Mutating a nanobody against a fibronectin type-III domain of rat receptor-type tyrosine-protein phosphatase C

The surface this nanobody covers is mostly beta strand, with aromatic side chains lying among polar and acidic ones and a short loop alongside. It belongs to a fibronectin type-III domain of rat receptor-type tyrosine-protein phosphatase C.

Target sequence: PEMLPHVQCKNSTNSTTLVSWAEPASKHHGYILCYKKTPSEKCENLANDVNSFEVKNLRPYTEYTVSLFAYVIGRVQRNGPAKDCNFRTKAA

Starting nanobody: QLQLVESGGGLVQAGGSLRLSCTASGSTDNMGWFRQGPGKEREFVAVILLVVGRTLYVDSVKGRFTISRDNAKNTLYLQMNSLKSEDTAVYYCAAGKLFRKAFTYWGKGTRVTVSS

Numbering runs sequentially along each chain and follows no antibody scheme. All structures and binding effects here come from computed models of the complex, not from measurements.

At the start, binder Phe34, Glu41, Arg42 and Phe44 gather around the target stretch from Ile73 to Arg75, while binder Leu49, Leu50 and Arg54 meet target Asn45. Both chains have a Glu41, so watch which is meant.

Step 1. L49H and R100S come together. Binder Leu49 rests against target Asn45 and Tyr71, while binder Arg100 forms a salt bridge with target Glu41, lies against Phe69 and hydrogen-bonds through its backbone to Asn79. With both mutations applied, predicted binding goes down. The variant cannot be placed reliably on the target, and the two effects cannot be separated.

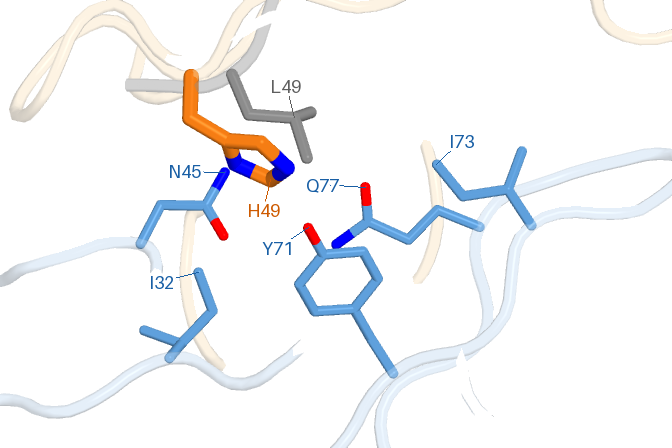
L49H, with the old side chain in gray, the new one in orange, and target residues including Asn45, Tyr71 and Ile73 in blue. The close-ups each come from a single predicted structure, whose polar contacts are dashed; the discussion ignores those that don't recur across predictions.

Step 2. R100P alone replaces the arginine that pairs with target Glu41. Next to the running best, still the starting design, this variant is predicted to bind worse. No dependable complex emerges. Proline removes the charge and restricts the backbone, and either could matter.

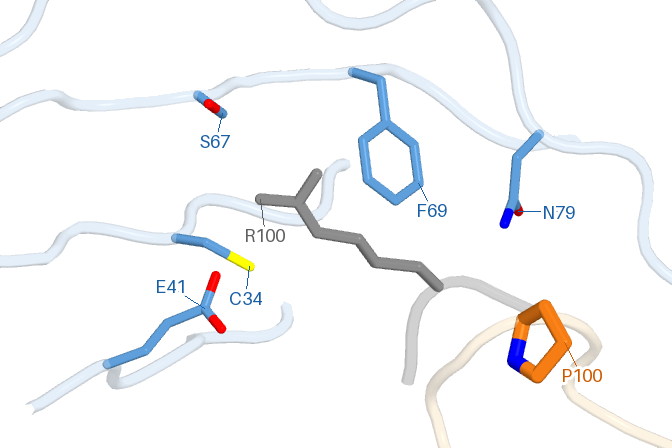
R100P beside target Cys34, Glu41, Phe69 and Asn79.

Step 3. F99S swaps a binder ring that leans on target Cys43 for a small polar side chain. Following the mutation, the modelled complex is more stable, and it becomes the running best. Ser99 only grazes target Ile32 and Cys43, but binder Arg100 gains a backbone hydrogen bond to target Gln77, and binder Leu49 trades target Asn45 for Ile73. Removing the ring may let the binder loop settle better, although some packing by binder Phe34 and Phe44 is lost.

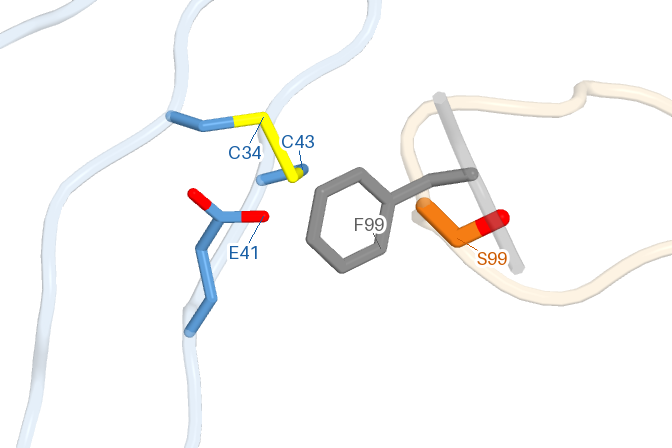
F99S with target Cys34, Glu41 and Cys43.

Step 4. R100Y replaces the binder arginine, which now touches target Cys34 and Gln77 as well as Glu41, Phe69 and Asn79. As a variant of the running best, it is a weaker predicted binder. Its placement is uncertain, but an aromatic ring probably cannot make up for the salt bridge.

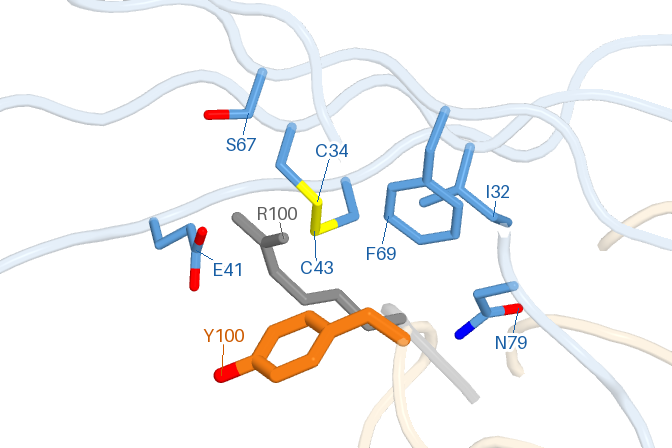
R100Y among target Cys34, Glu41, Phe69 and Asn79.

Step 5. Here the mutation is V47W, at a binder valine that just brushes target Ile73. Computed binding is diminished by it. There is no trustworthy pose to inspect, though tryptophan may simply be too large for this framework position.

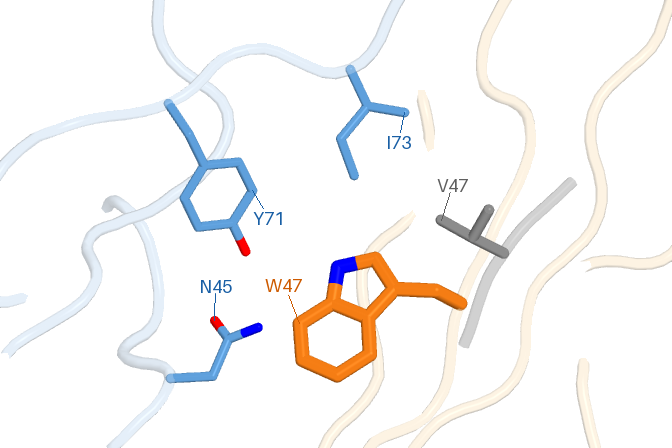
V47W near target Asn45, Tyr71 and Ile73.

Step 6. L49V shortens the binder leucine lying against target Tyr71 and Ile73. If it is applied, binding is expected to drop. Val49 contacts target Asn45 instead, and binder Phe44 loses its packing against target Gly74. Leucine's extra reach seems useful for covering the two hydrophobic side chains.

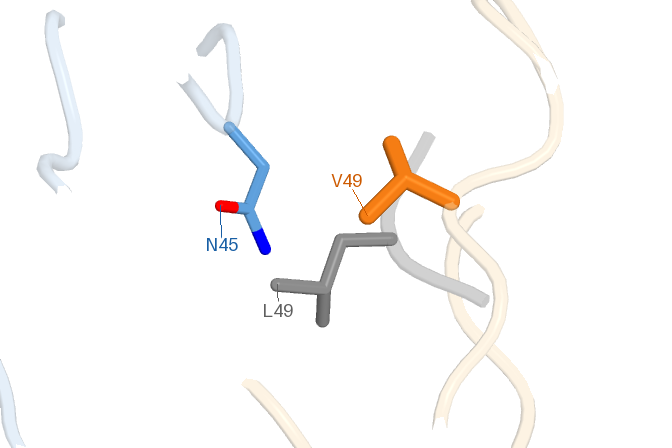
L49V and target Asn45, with the old binder laid onto the new pose.

Step 7. R54K is paired with S99K. In the current model, binder Arg54 hydrogen-bonds to target Asn48 and forms a salt bridge with Asp49, while binder Ser99 hardly reaches target Ile32 and Cys43. Compared with the running best, the double mutant binds worse in the prediction and has no convincing pose. Lysine has fewer hydrogen-bonding options than arginine and more bulk than serine, so either mutation could be responsible.

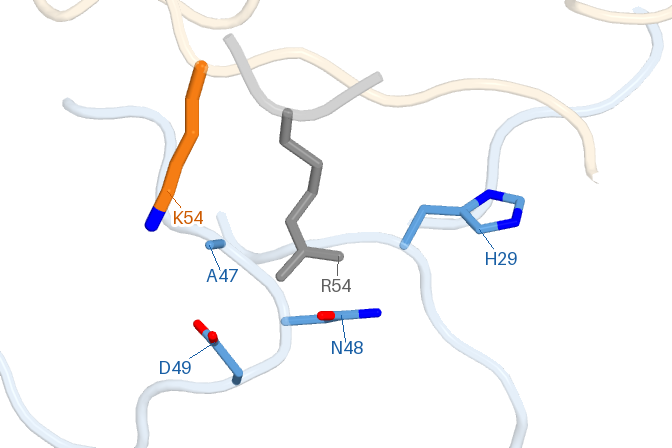
R54K with target His29, Ala47, Asn48 and Asp49.

Step 8. L50A trims a binder leucine that by now only skims target Asn45. After this change the complex is predicted to be more stable, so it is carried forward with F99S. Ala50 makes no lasting contact, while binder Arg54 exchanges its hydrogen bond to target Asn48 for one to the His29 backbone. The benefit looks indirect, perhaps from giving that arginine room.

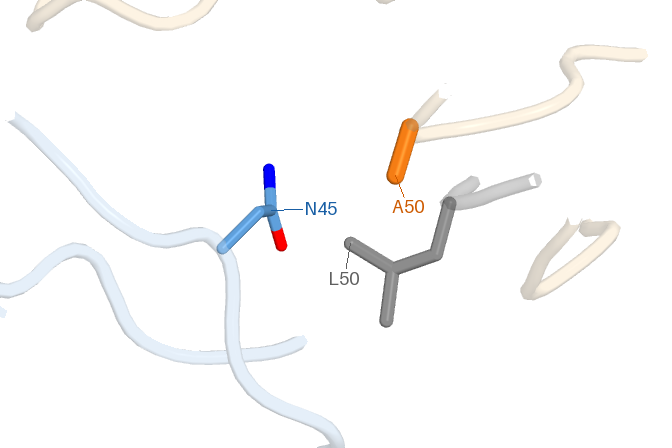
L50A next to target Asn45.

Step 9. R54L replaces the binder arginine that bonds to the backbone of target His29 and rests on Ala47. In the model, the variant is about as effective a binder as the running best, and it is not kept. Leu54 retains the Ala47 contact without the hydrogen bond. New contacts elsewhere, including a hydrogen bond from binder Asn30 to target Asn45, may compensate.

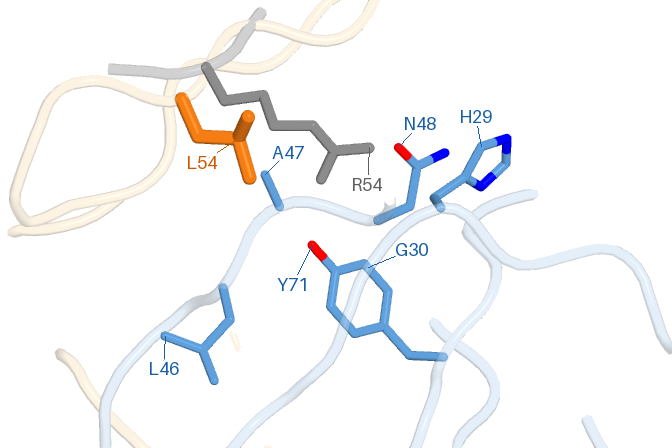
R54L with target His29, Ala47, Asn48 and Tyr71.

Step 10. L56M and L98D are examined together. Binder Leu56 sits against target His29, and binder Leu98 lightly touches target Cys43 and Asn45. Predicted binding is reduced by the pair. Met56 keeps the His29 contact, and Asp98 meets target Lys42 and bonds to the Cys43 backbone. However, the pose shifts, and binder Phe44 loses its backbone hydrogen bond with target Gly74 while binder Leu49 leaves target Tyr71. Those losses may outweigh the gains, though neither mutation can be singled out.

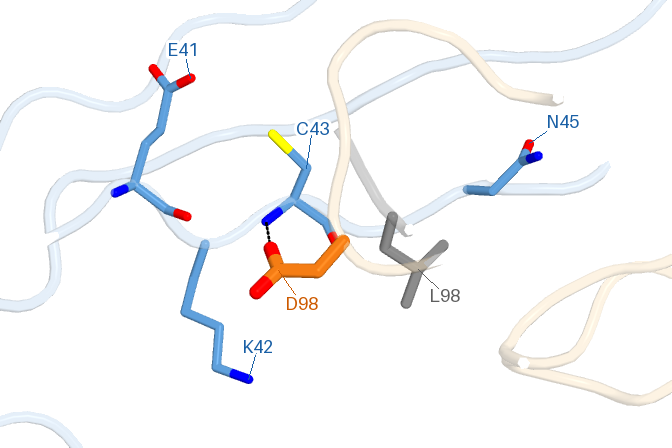
L98D beside target Glu41, Lys42, Cys43 and Asn45.

Step 11. R100N puts a short amide in place of the binder arginine, which covers target Cys34 and Phe69, pairs with Glu41 and bonds through its backbone to Gln77 and Asn79. With it applied, predicted binding falls sharply. Asn100 holds no steady contact, and the separate salt bridge from binder Glu41 to target Arg75 also disappears. Asparagine probably lacks both the reach and the charge for this site.

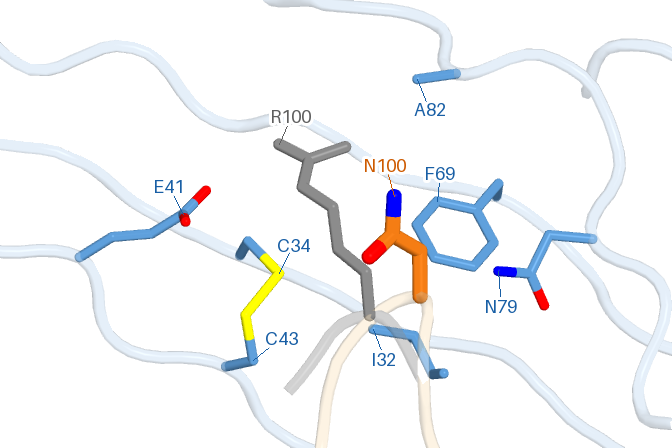
R100N among target Cys34, Glu41, Phe69 and Asn79.

Step 12. R100P returns, now alongside F99S and L50A, again replacing the partner of target Glu41. Next to the running best, it is predicted to bind far worse. Pro100 touches target Cys43 and Phe69 and keeps the backbone hydrogen bonds to Gln77 and Asn79. Since those survive, the result suggests that arginine's long, charged side chain matters in its own right, although contacts also change elsewhere.

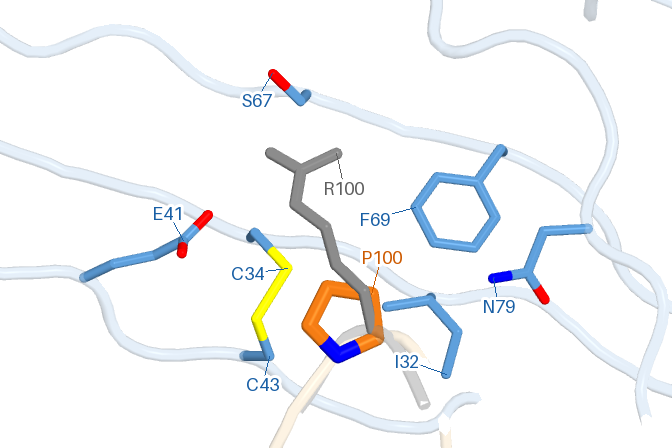
R100P with target Glu41, Cys43, Phe69 and Asn79.

Step 13. R100W sets a large ring system where the binder arginine spans target Cys34, Glu41 and Phe69. Following the mutation, the computed complex is far less stable. No clear binding mode appears, and size alone is apparently no substitute for a flexible, positive side chain.

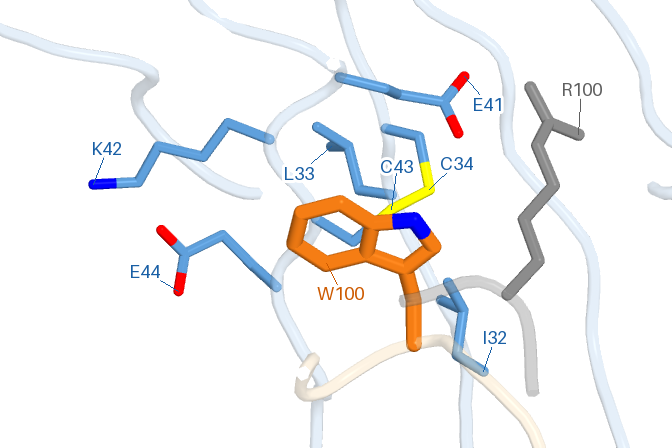
R100W laid onto the earlier design's pose, near target Ile32, Cys34, Glu41 and Cys43.

Step 14. L49V and R100L alter the binder's contact with target Tyr71 and Ile73 and its salt bridge to target Glu41. This variant of the running best is a much weaker binder in the prediction, with no reliable placement. L49V was unfavorable alone in step 6, so the loss cannot be assigned wholly to R100L.

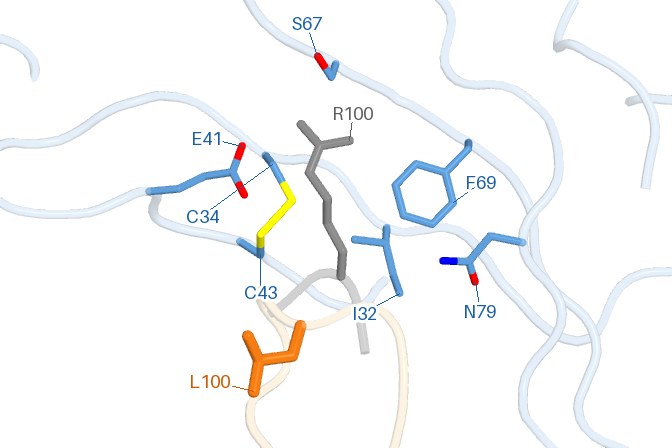
R100L laid onto the earlier design's pose, near target Cys34, Glu41 and Phe69.

Step 15. Here R100Y is examined again, with L50A present and the binder arginine still on target Cys34, Glu41 and Phe69. Modelled binding is greatly diminished by it. The pose is again unresolved, and the result fits a preference for positive charge opposite the target's glutamate.

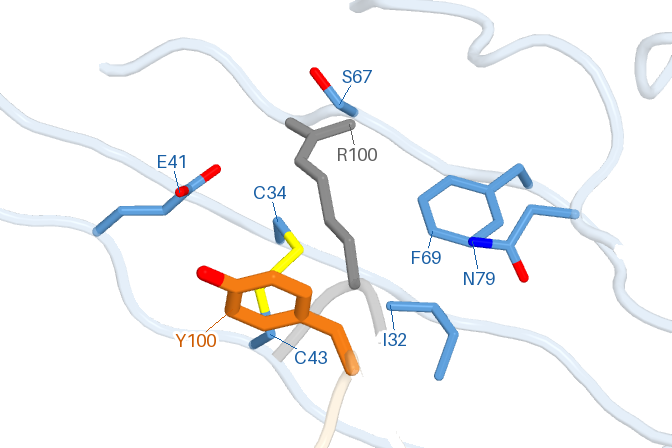
R100Y beside target Cys34, Glu41, Ser67 and Phe69.

Step 16. L98V comes with A102S. Binder Leu98 has only glancing contact with target Cys43 and Asn45, and binder Ala102 bonds through its backbone to target Gln77. If both are applied, predicted binding goes up, and the pair joins the running best. Val98 fits against target Cys43 and Glu44, while Ser102 keeps the backbone bond and adds a side-chain hydrogen bond to Gln77. Binder Phe34 and Phe44 also regain target Ile73 and His29, respectively. Closer packing and the added hydroxyl are both plausible contributors, but neither is tested alone.

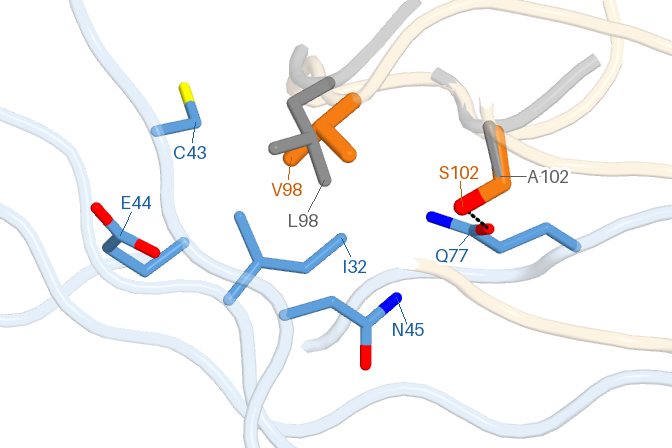
L98V and A102S with target Cys43, Glu44, Asn45 and Gln77.

Step 17. L56S makes the binder residue resting on target His29 small and polar. Against the running best, the variant is expected to bind far worse. No pose is firm enough to show why, but serine probably cannot cover the histidine ring as leucine does.

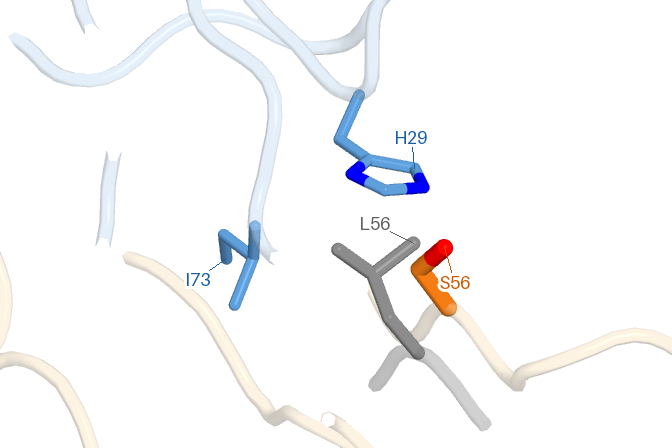
L56S near target His29 and Ile73.

Step 18. R54H replaces a binder arginine that now hydrogen-bonds to target Asn45, Tyr71 and the backbones of His29 and Leu46, and lies against Ala47. After the mutation, the predicted complex is much less stable. His54 makes only faint contact with target His29 and Asn48. Lost hydrogen bonds may be just part of the reason, since leucine was tolerated in an earlier background. Leucine kept the packing on Ala47, which histidine gives up.

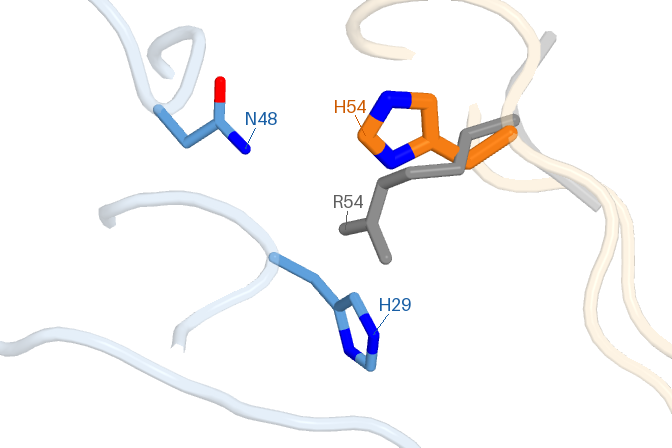
R54H with target His29 and Asn48, the old binder laid onto the new pose.

The best design overall is the one from step 16, carrying L50A, L98V, F99S and A102S. Its predicted binding is far better than that of the start, although confidence in the modelled interface is only moderate.

Final sequence: QLQLVESGGGLVQAGGSLRLSCTASGSTDNMGWFRQGPGKEREFVAVILAVVGRTLYVDSVKGRFTISRDNAKNTLYLQMNSLKSEDTAVYYCAAGKVSRKSFTYWGKGTRVTVSS

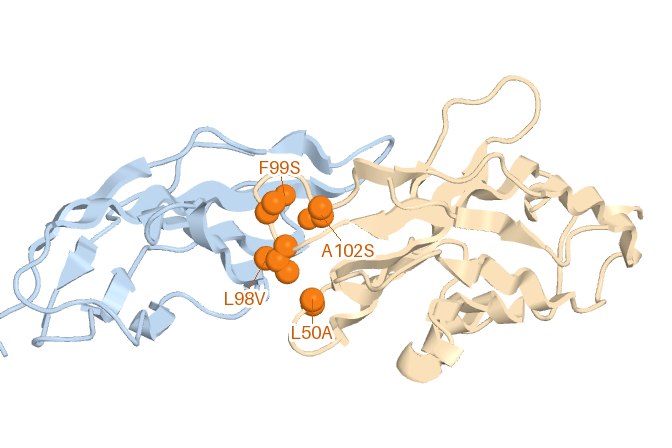
The whole final complex, with the target in pale blue, the binder in pale orange and the side chains changed by L50A, L98V, F99S and A102S as orange spheres.

So what does this target want? The predictions most clearly favor arginine at binder position 100, where it pairs with target Glu41 and lies across Cys34 and Phe69. Every variant replacing it fares worse, though none tries another positive residue. They also favor leucine at binder positions 49 and 56, covering target Tyr71 and His29, and a side chain at 54 that reaches target Ala47, with arginine adding hydrogen bonds. Binder Phe34, Glu41, Arg42 and Phe44 hold the target's Ile73 to Arg75 stretch in the final model, but are never mutated.

Around these anchors, the predictions favor compact binder residues: alanine at 50, serine at 99, and valine at 98 together with serine at 102. They argue against tryptophan at 47, valine at 49, histidine at 54 and serine at 56, and against changes that gain local contacts while pulling binder Phe44 off the backbone of target Gly74.